How do you grip a protein surface made largely of small alanines and greasy side chains, with charged residues scattered among them? Nonpolar groups offer few directional bonds, so a binder has to match their shape while keeping nearby polar groups satisfied. That is the problem posed by this mostly helical site on ribonuclease VapC from Alphaproteobacteria.

The target sequence: MMIDASALVAILLREPDAAELVMAIADAKAPFTSPIAVYETICALMRVNAWGAPEAEAAVREFLDAGSIRVCATTDGMISTAAMAFDRFGKGRHPAQLNLGNCFAYACAKTYRAPLLHKGDDFPRTDLELVHKG

The starting design, a 63-residue minibinder: MSKEEKEEKRENLREFRKVLAEKIAELEESESDDEDSEEEKERKKRKMSFLKWLLKIKFVPKL

Predicted complex (target, then binder):
């Protein structure tokens, strides 16, 4: 199961669906995320909590450790997959409106053949396999 | 942050804690299930540890 930044942010900020997202992670056999998703999550915590980068990163990494969530590398092979995701589903091209971060979350999930845990309406408008919450 | 936004955030936190506590209790009740494989017992243990850790931390954002 690939975990998108949107899910990490929702959990760490205790958004209304945080408990459902936590349960999905807790039930996963091999939960993982990507460096880009971690970076996006760090940036979100910096904005919302008015934290510096070290404080935000520490909070994200404590959560990843507690959940046994691996950080899998973004690889050279993901470039083509991310570019194809933007061509098909990208902002200004498709109702899914995938941005840079979304396209690499897409590429990561496809490369590792894993369903994506996410929040929001963008990824449901793509061909990705998604984690069903609940 | 408005009074309404603060109350909504407190309610979200209470609901989050309630759901996690209920799941922890459910997992504790099932610990003695002899039908579980060693792999399933370890998964239950990791789940409980993760949920208990989440109840201890306070990522209460400033808004």
């Amino acid at each position: 199961m690939m975990i998108d930044a949107s899910a990490l942010v929702a959990i760490l900020l205790r958004e209304p669906d945080a408990a459902e997202l936590v349960m999905a992670i807790a039930d996963a056999k091999a939960p993982f995320t990507s460096p880009i998703a971690v970076y996006e999550t760090i940036c979100a915590l910096m904005r919302v909590n008015a934290w510096g980068a070290p404080e935000a990163e520490a909070a994200v990494r404590e959560f990843l450790d507690a959940g046994s969530i691996r950080v899998c590398a973004t690889t050279d092979g993901m470039i083509s997959t991310a570019a194809m995701a933007f061509d098909r589903f990208g902002k200004g091209r498709h109702p899914a409106q995938l941005n840079l971060g979304n396209c690499f979350a897409y590429a990561c999930a496809k490369t590792y053949r894993a369903p994506l845990l996410h929040k929001g309406d963008d990824f449901p408008r793509t061909d990705l396999e998604l984690v069903h919450k609940g | 942050m408005s009074k309404e936004e603060k109350e909504e955030k407190r309610e979200n936190l209470r609901e989050f804690r309630k759901v996690l506590a209920e799941k922890i209790a459910e997992l504790e009740e099932s610990e003695s299930d002899d039908e579980d494989s060693e792999e399933e017992k370890e998964r239950k243990k990791r789940k409980m540890s993760f949920l208990k850790w989440l109840l201890k931390i306070k990522f209460v954002p400033k808004l």

The binder meets the site with two helices and a C-terminal loop. Each variant is built from, and compared with, the best design so far, the incumbent. All structures and binding effects here are computed, and it would take experiments to confirm them. Target residues are always identified as such; all others belong to the binder.

## L20I, F50I and P61Q

Do L20I, F50I and P61Q make a better, worse or equivalent binder? A far worse one, by prediction. Originally, L20 touches target A19 and M23, F50 lies against target I25, A26, F63, A66 and G67, and P61 meets target L13 and V48. The variant cannot be placed reliably. Losing the broad ring of F50 is a plausible cause, though the three substitutions can't be separated.

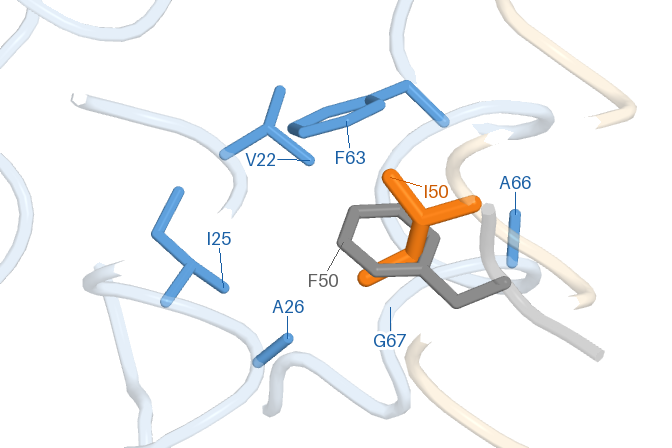
F50I beside target I25, A26 and F63, with the old side chain gray, the new one orange and target residues blue. The close-ups each come from a single predicted structure, whose polar contacts are dashed; only those that persist from model to model count as bonds in the text.

## F16Y and L54I

Does binding get better or worse with F16Y and L54I? Much worse, most likely. The tyrosine in the first helix gains a hydrogen bond to the backbone of target I11 but leaves target V22. In the second helix, I54 keeps target F63 while losing target V22 and a backbone hydrogen bond to target R14. Even conservative swaps seem able to upset this fit.

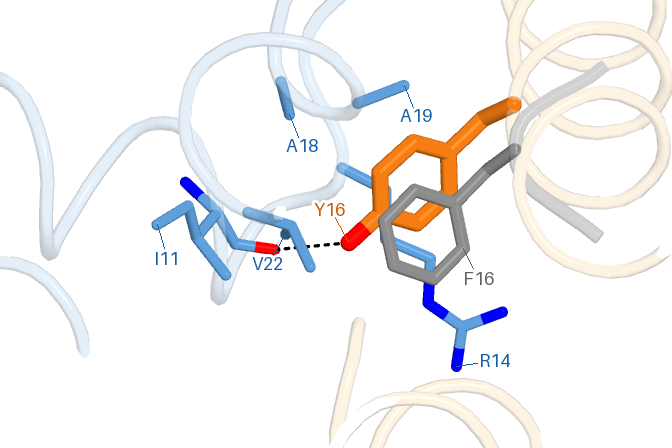
F16Y with target I11, R14, A18, A19 and V22.

## W53F and P61Y

What do W53F and P61Y do to binding strength? It is predicted to be about the same. The smaller ring at 53 keeps target E62 and A66 but loses target F63, while Y61 takes over proline's contacts with target L13 and V48. Much the same surface is covered, and the starting design remains the incumbent.

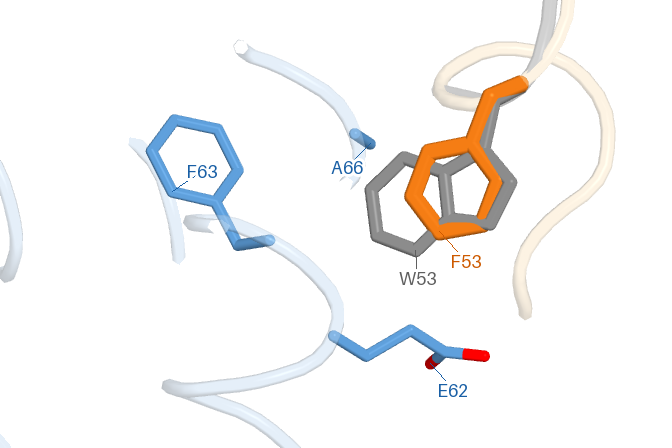
W53F with target E62, F63 and A66.

## R17Q, L51Y and F59L

Would R17Q, L51Y and F59L make the binder better? Probably not; it looks unchanged. Position 17 has no steady contact either way. Y51 reaches beyond target M23 to target V22 and A26, but L59 only grazes the surface, whereas F59 rests on target L12 and A59. A gain and a loss may be cancelling.

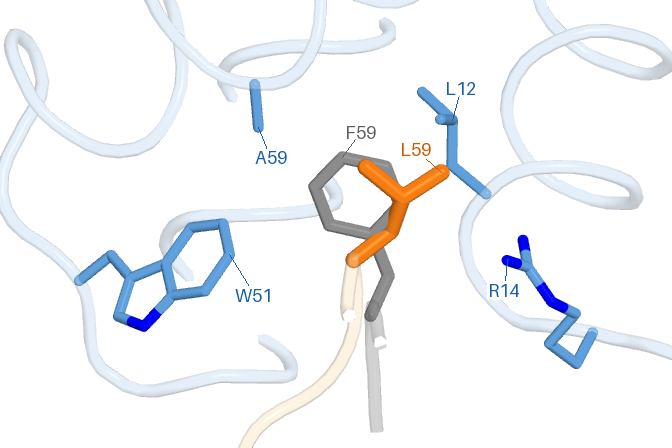
F59L with target L12, R14, W51 and A59.

## W53F and K58P

True or false: W53F with K58P would favor binding? True, according to the prediction, and this variant becomes the incumbent. F53 touches target E62, F63 and A66, just as tryptophan does, and neither residue at 58 makes steady contact, so the contacts don't explain the gain. Proline may stiffen the loop in a useful shape, but it isn't tested alone here.

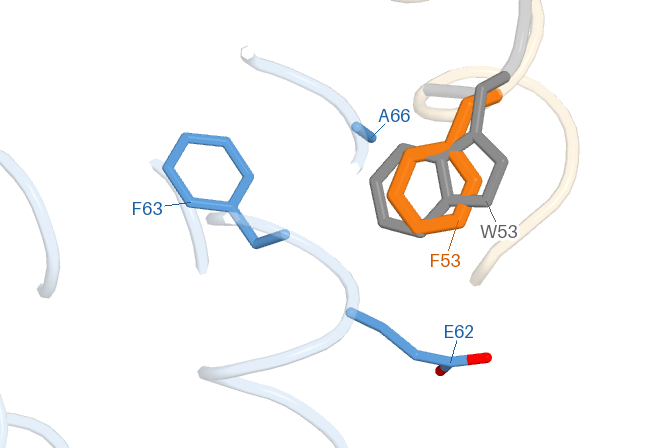
W53F beside target E62, F63 and A66.

## F59P and V60P

Would you expect F59P and V60P to help the binder engage? No, they are predicted to hinder it. In the incumbent, F59 touches target L12 and A59 and makes a backbone hydrogen bond to target N49, while V60 meets target L13. Neither proline holds a steady contact. Three consecutive prolines may leave the loop too constrained to follow the surface.

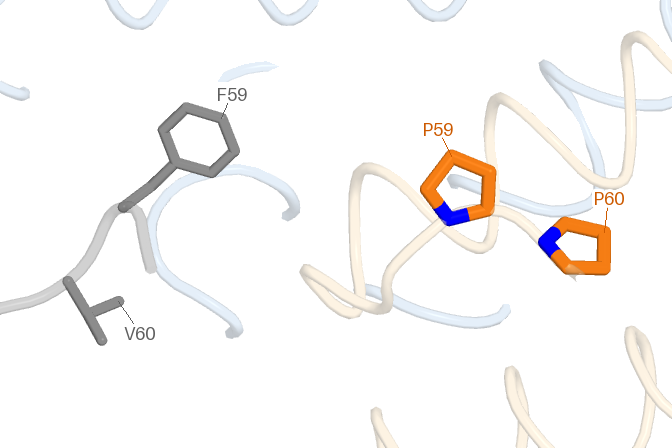
F59P and V60P, with the old binder laid onto the new pose and no target residue close enough to draw.

## V19G, L51F and F59P

Is a variant with V19G, L51F and F59P better, worse or equivalent? Equivalent, as modelled. Glycine gives up valine's contact with target A19, and P59 only brushes the target. However, F51 adds target V22 and A26, and V60 gains a backbone-to-backbone hydrogen bond with target L12. Those gains may offset the losses.

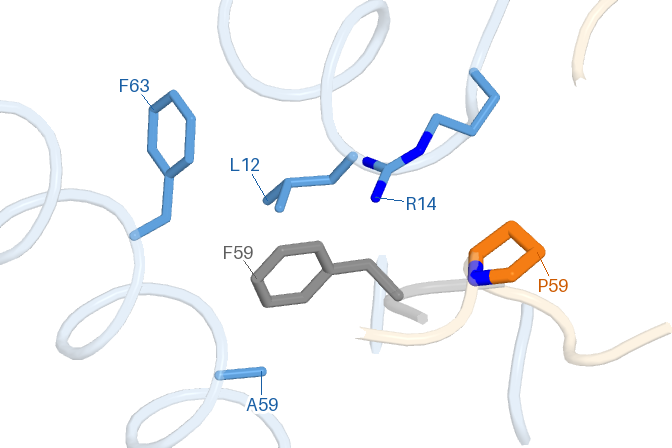
F59P with target L12, R14, A59 and F63.

## R43S, F50D and V60L

Does binding improve or worsen with R43S, F50D and V60L? It is expected to worsen sharply, and no convincing complex emerges. In the incumbent, R43 only skims target D27 and V60 touches target L13, while F50 covers the nonpolar patch around target I25 and F63. Aspartate is the main suspect, since burying its charge there would be costly.

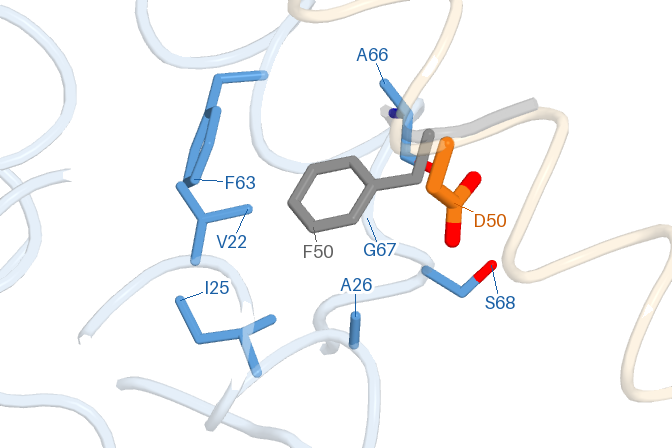
F50D, with the variant laid onto the earlier design's pose, near target V22, I25, A26 and F63.

## L51Y, V60P and P61Y

How do L51Y, V60P and P61Y affect binding strength? Predicted strength increases, and all three join the incumbent. Position 51 trades target M23 for target V22 and A26. P60 keeps valine's contact with target L13, and Y61 lies against target L13 and V48, where the outgoing proline touches target N49. Larger rings and a stiffer loop may suit these nonpolar surfaces, but the credit belongs to the combination.

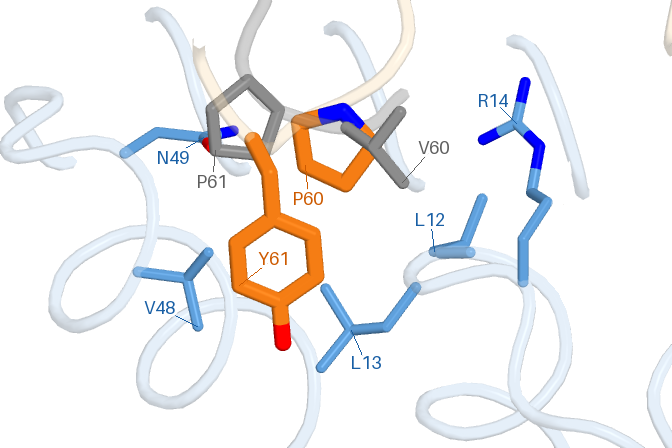
V60P and P61Y with target L12, L13, R14, V48 and N49.

## L27K and I57M

Would L27K and I57M improve the binder? Probably not; the prediction hardly moves. Position 27 stays out of the interface. M57 preserves isoleucine's packing and backbone hydrogen bond with target R14, and also reaches target L12 and F63. The extra contacts bring no clear benefit, perhaps because ordering a flexible methionine has its own cost.

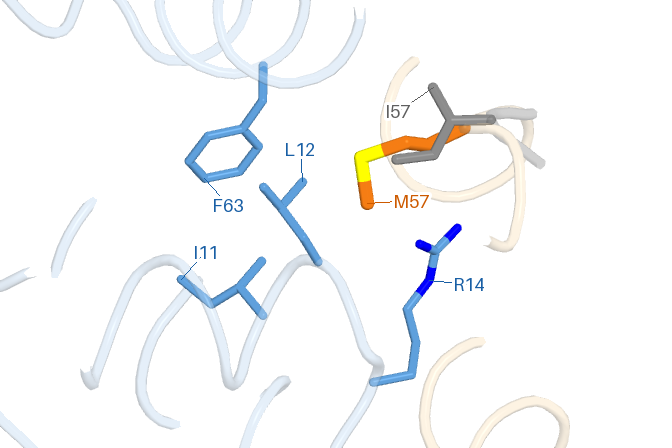
I57M with target I11, L12, R14 and F63.

## P60A

True or false: P60A would favor binding relative to the incumbent? False; it is predicted to disfavor it. Proline rests on target L13, whereas alanine only grazes target W51. Elsewhere, F53 loses target F63 and I57 stops packing against target R14. These wider changes suggest that the proline ring helps position its neighbors.

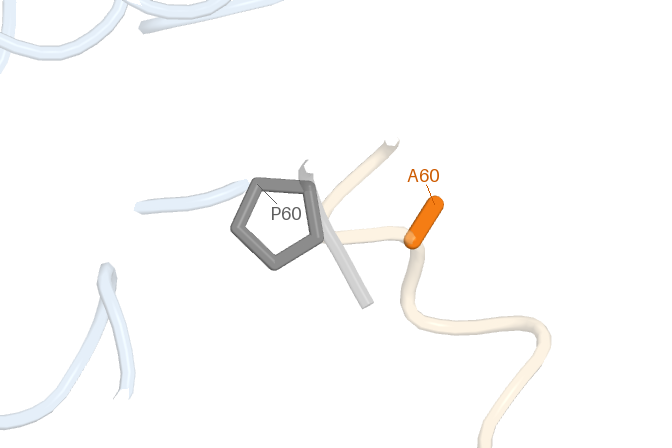
P60A, with the old binder laid onto the new pose and no target residue near enough to show.

## F59E and Y61W

Should F59E and Y61W help the binder engage the target? No, modelled engagement weakens. Glutamate loses phenylalanine's contact with target R14 and forms no steady salt bridge, despite its opposite charge. W61 shifts from target L13 and V48 to target L12 and R14, and P60 also leaves target L13. Either substitution could be unseating the loop.

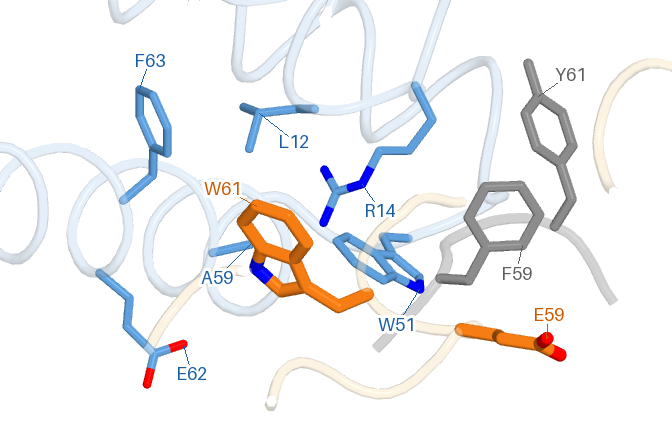
Y61W and F59E, with the old binder laid onto the new pose, near target L12, R14, W51 and F63.

## F16R and Y61F

Better, worse or equivalent: where do F16R and Y61F leave the binder? Far worse, by prediction, with no dependable bound structure. F16 normally nestles among target R14, A18, A19 and V22. Arginine would bring positive charge into that largely nonpolar spot, beside another arginine. That seems more damaging than removing the hydroxyl at 61, though neither change is isolated.

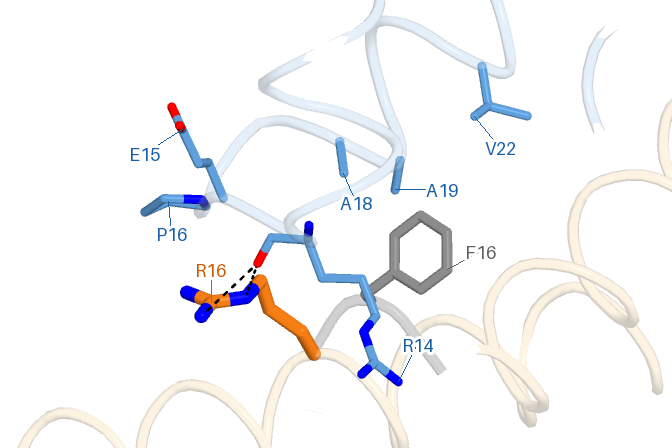
F16R with target R14, A18, A19 and V22.

## E4A

Does binding get worse or better with E4A? Most likely neither, the prediction says. Position 4 sits near the start of the first helix, where neither glutamate nor alanine makes steady contact with the target, so there appears to be little to gain or lose.

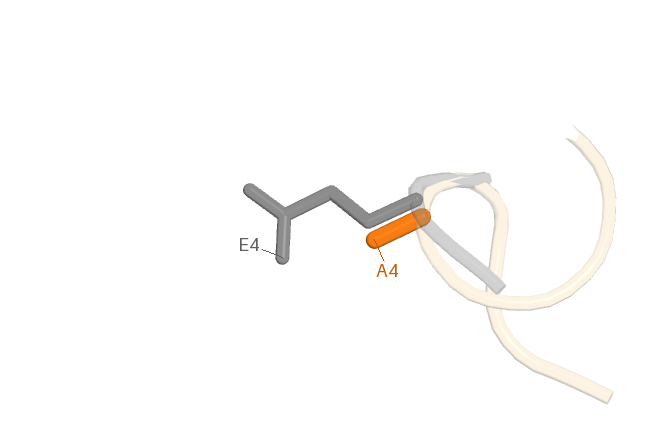
E4A, with no target residue close enough to draw.

## F16P and Y61F

What is the impact of F16P and Y61F on binding strength? Computed strength falls steeply, and the binder has no reliable placement. Proline removes the ring that meets target R14, A18, A19 and V22, and it lacks the backbone NH that a helix relies on. F61 could in principle still cover target L13 and V48, so suspicion again falls mainly on position 16.

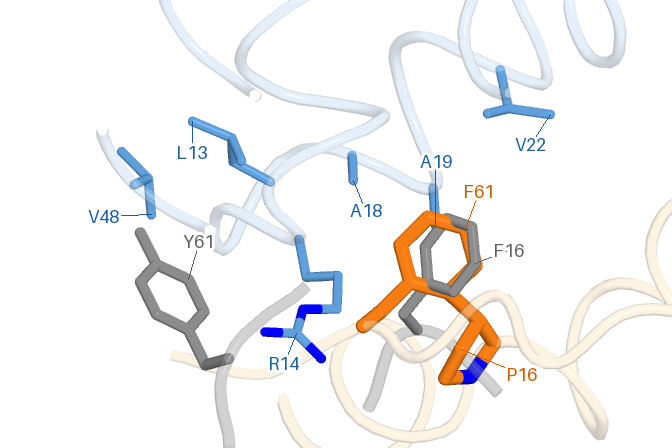
F16P and Y61F with target L13, R14, A18, A19, V22 and V48.

## I57Y

Would I57Y make the binder better? Probably, yes, and it is carried forward. Tyrosine retains the backbone hydrogen bond to target R14, moves its packing from that residue to target L12, A59 and F63, and adds a hydrogen bond to the backbone of target A59. P58 and P60 gain contacts too. Since methionine reaches target L12 and F63 without benefit, the rigid ring and its hydroxyl may make the difference.

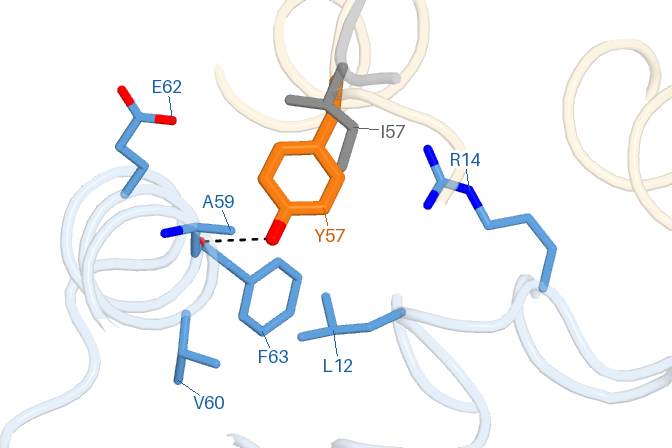
I57Y with target L12, R14, A59 and F63.

## V19A, A21R and D34G

True or false: V19A, A21R and D34G would favor binding? False; predicted binding is essentially unaffected. Shortening V19 reduces its packing against target A19 to a light touch, and positions 21 and 34 make no steady contact before or after. The valine contact appears to be a minor one.

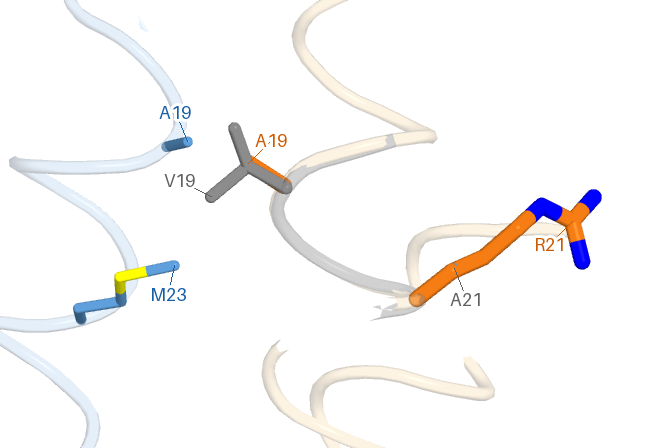
V19A and A21R with target A19 and M23.

## P58Q

Would you expect P58Q to help engagement? No, it is predicted to hinder it badly. Both position 58 and Y57 lose their backbone hydrogen bonds to target R14. F16 also parts from target R14, and F53 from target F63. New contacts from the first helix evidently don't compensate. Proline probably matters here by holding the loop's backbone in shape.

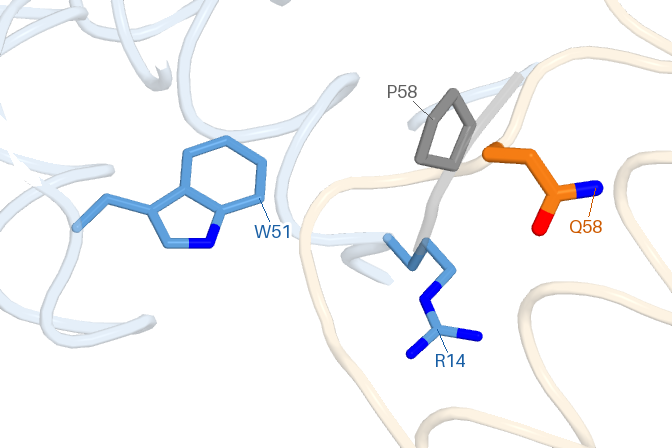
P58Q with target R14 and W51.

## L54R

Does L54R give a better, worse or equivalent binder? A much worse one, as computed. L54 sits against target V22 and F63, and with arginine there, no trustworthy complex is found. The likely reason is that a long, charged side chain must shed water to enter a nonpolar space that offers it no partner.

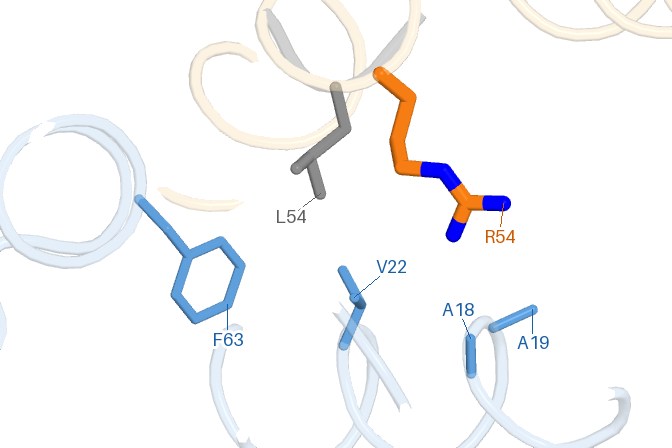
L54R with target A18, A19, V22 and F63.

## What this target wants

The best design is the variant that adds I57Y. It carries L51Y, W53F, I57Y, K58P, V60P and P61Y, and is predicted to bind far better than the starting design, with a confidently modelled interface.

Its sequence: MSKEEKEEKRENLREFRKVLAEKIAELEESESDDEDSEEEKERKKRKMSFYKFLLKYPFPYKL

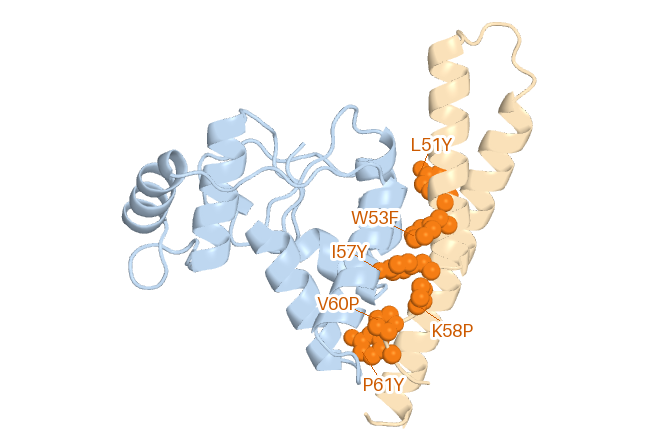
The final complex, with the target pale blue, the binder pale orange and side chains that differ from the start as orange spheres.

The predictions favor a hydrophobic core supplied by both helices: F16 against target A18, A19 and V22, F50 across the patch around target I25 and F63, and L54 against target V22 and F63. Aromatic Y51 and F53 flank this core, and K47 forms a salt bridge with target D27, though its contribution is untested.

In the loop, they favor rings supported by well-placed prolines. Y57 combines packing with hydrogen bonds, P58 and P60 appear to set the backbone's shape, and Y61 covers target L13 and V48. Single substitutions support the choices at 57, 58 and 60, while the evidence for 51, 53 and 61 comes from combinations.

The predictions argue against charge at 16, 50 or 54, proline at 16, and giving up the prolines at 58 and 60. Even variants with conservative swaps at the three core positions fare badly, although those carry other substitutions too. Positions without steady contacts, such as 4, 17, 21, 27 and 34, appear to tolerate the changes tried but offer no predicted gain.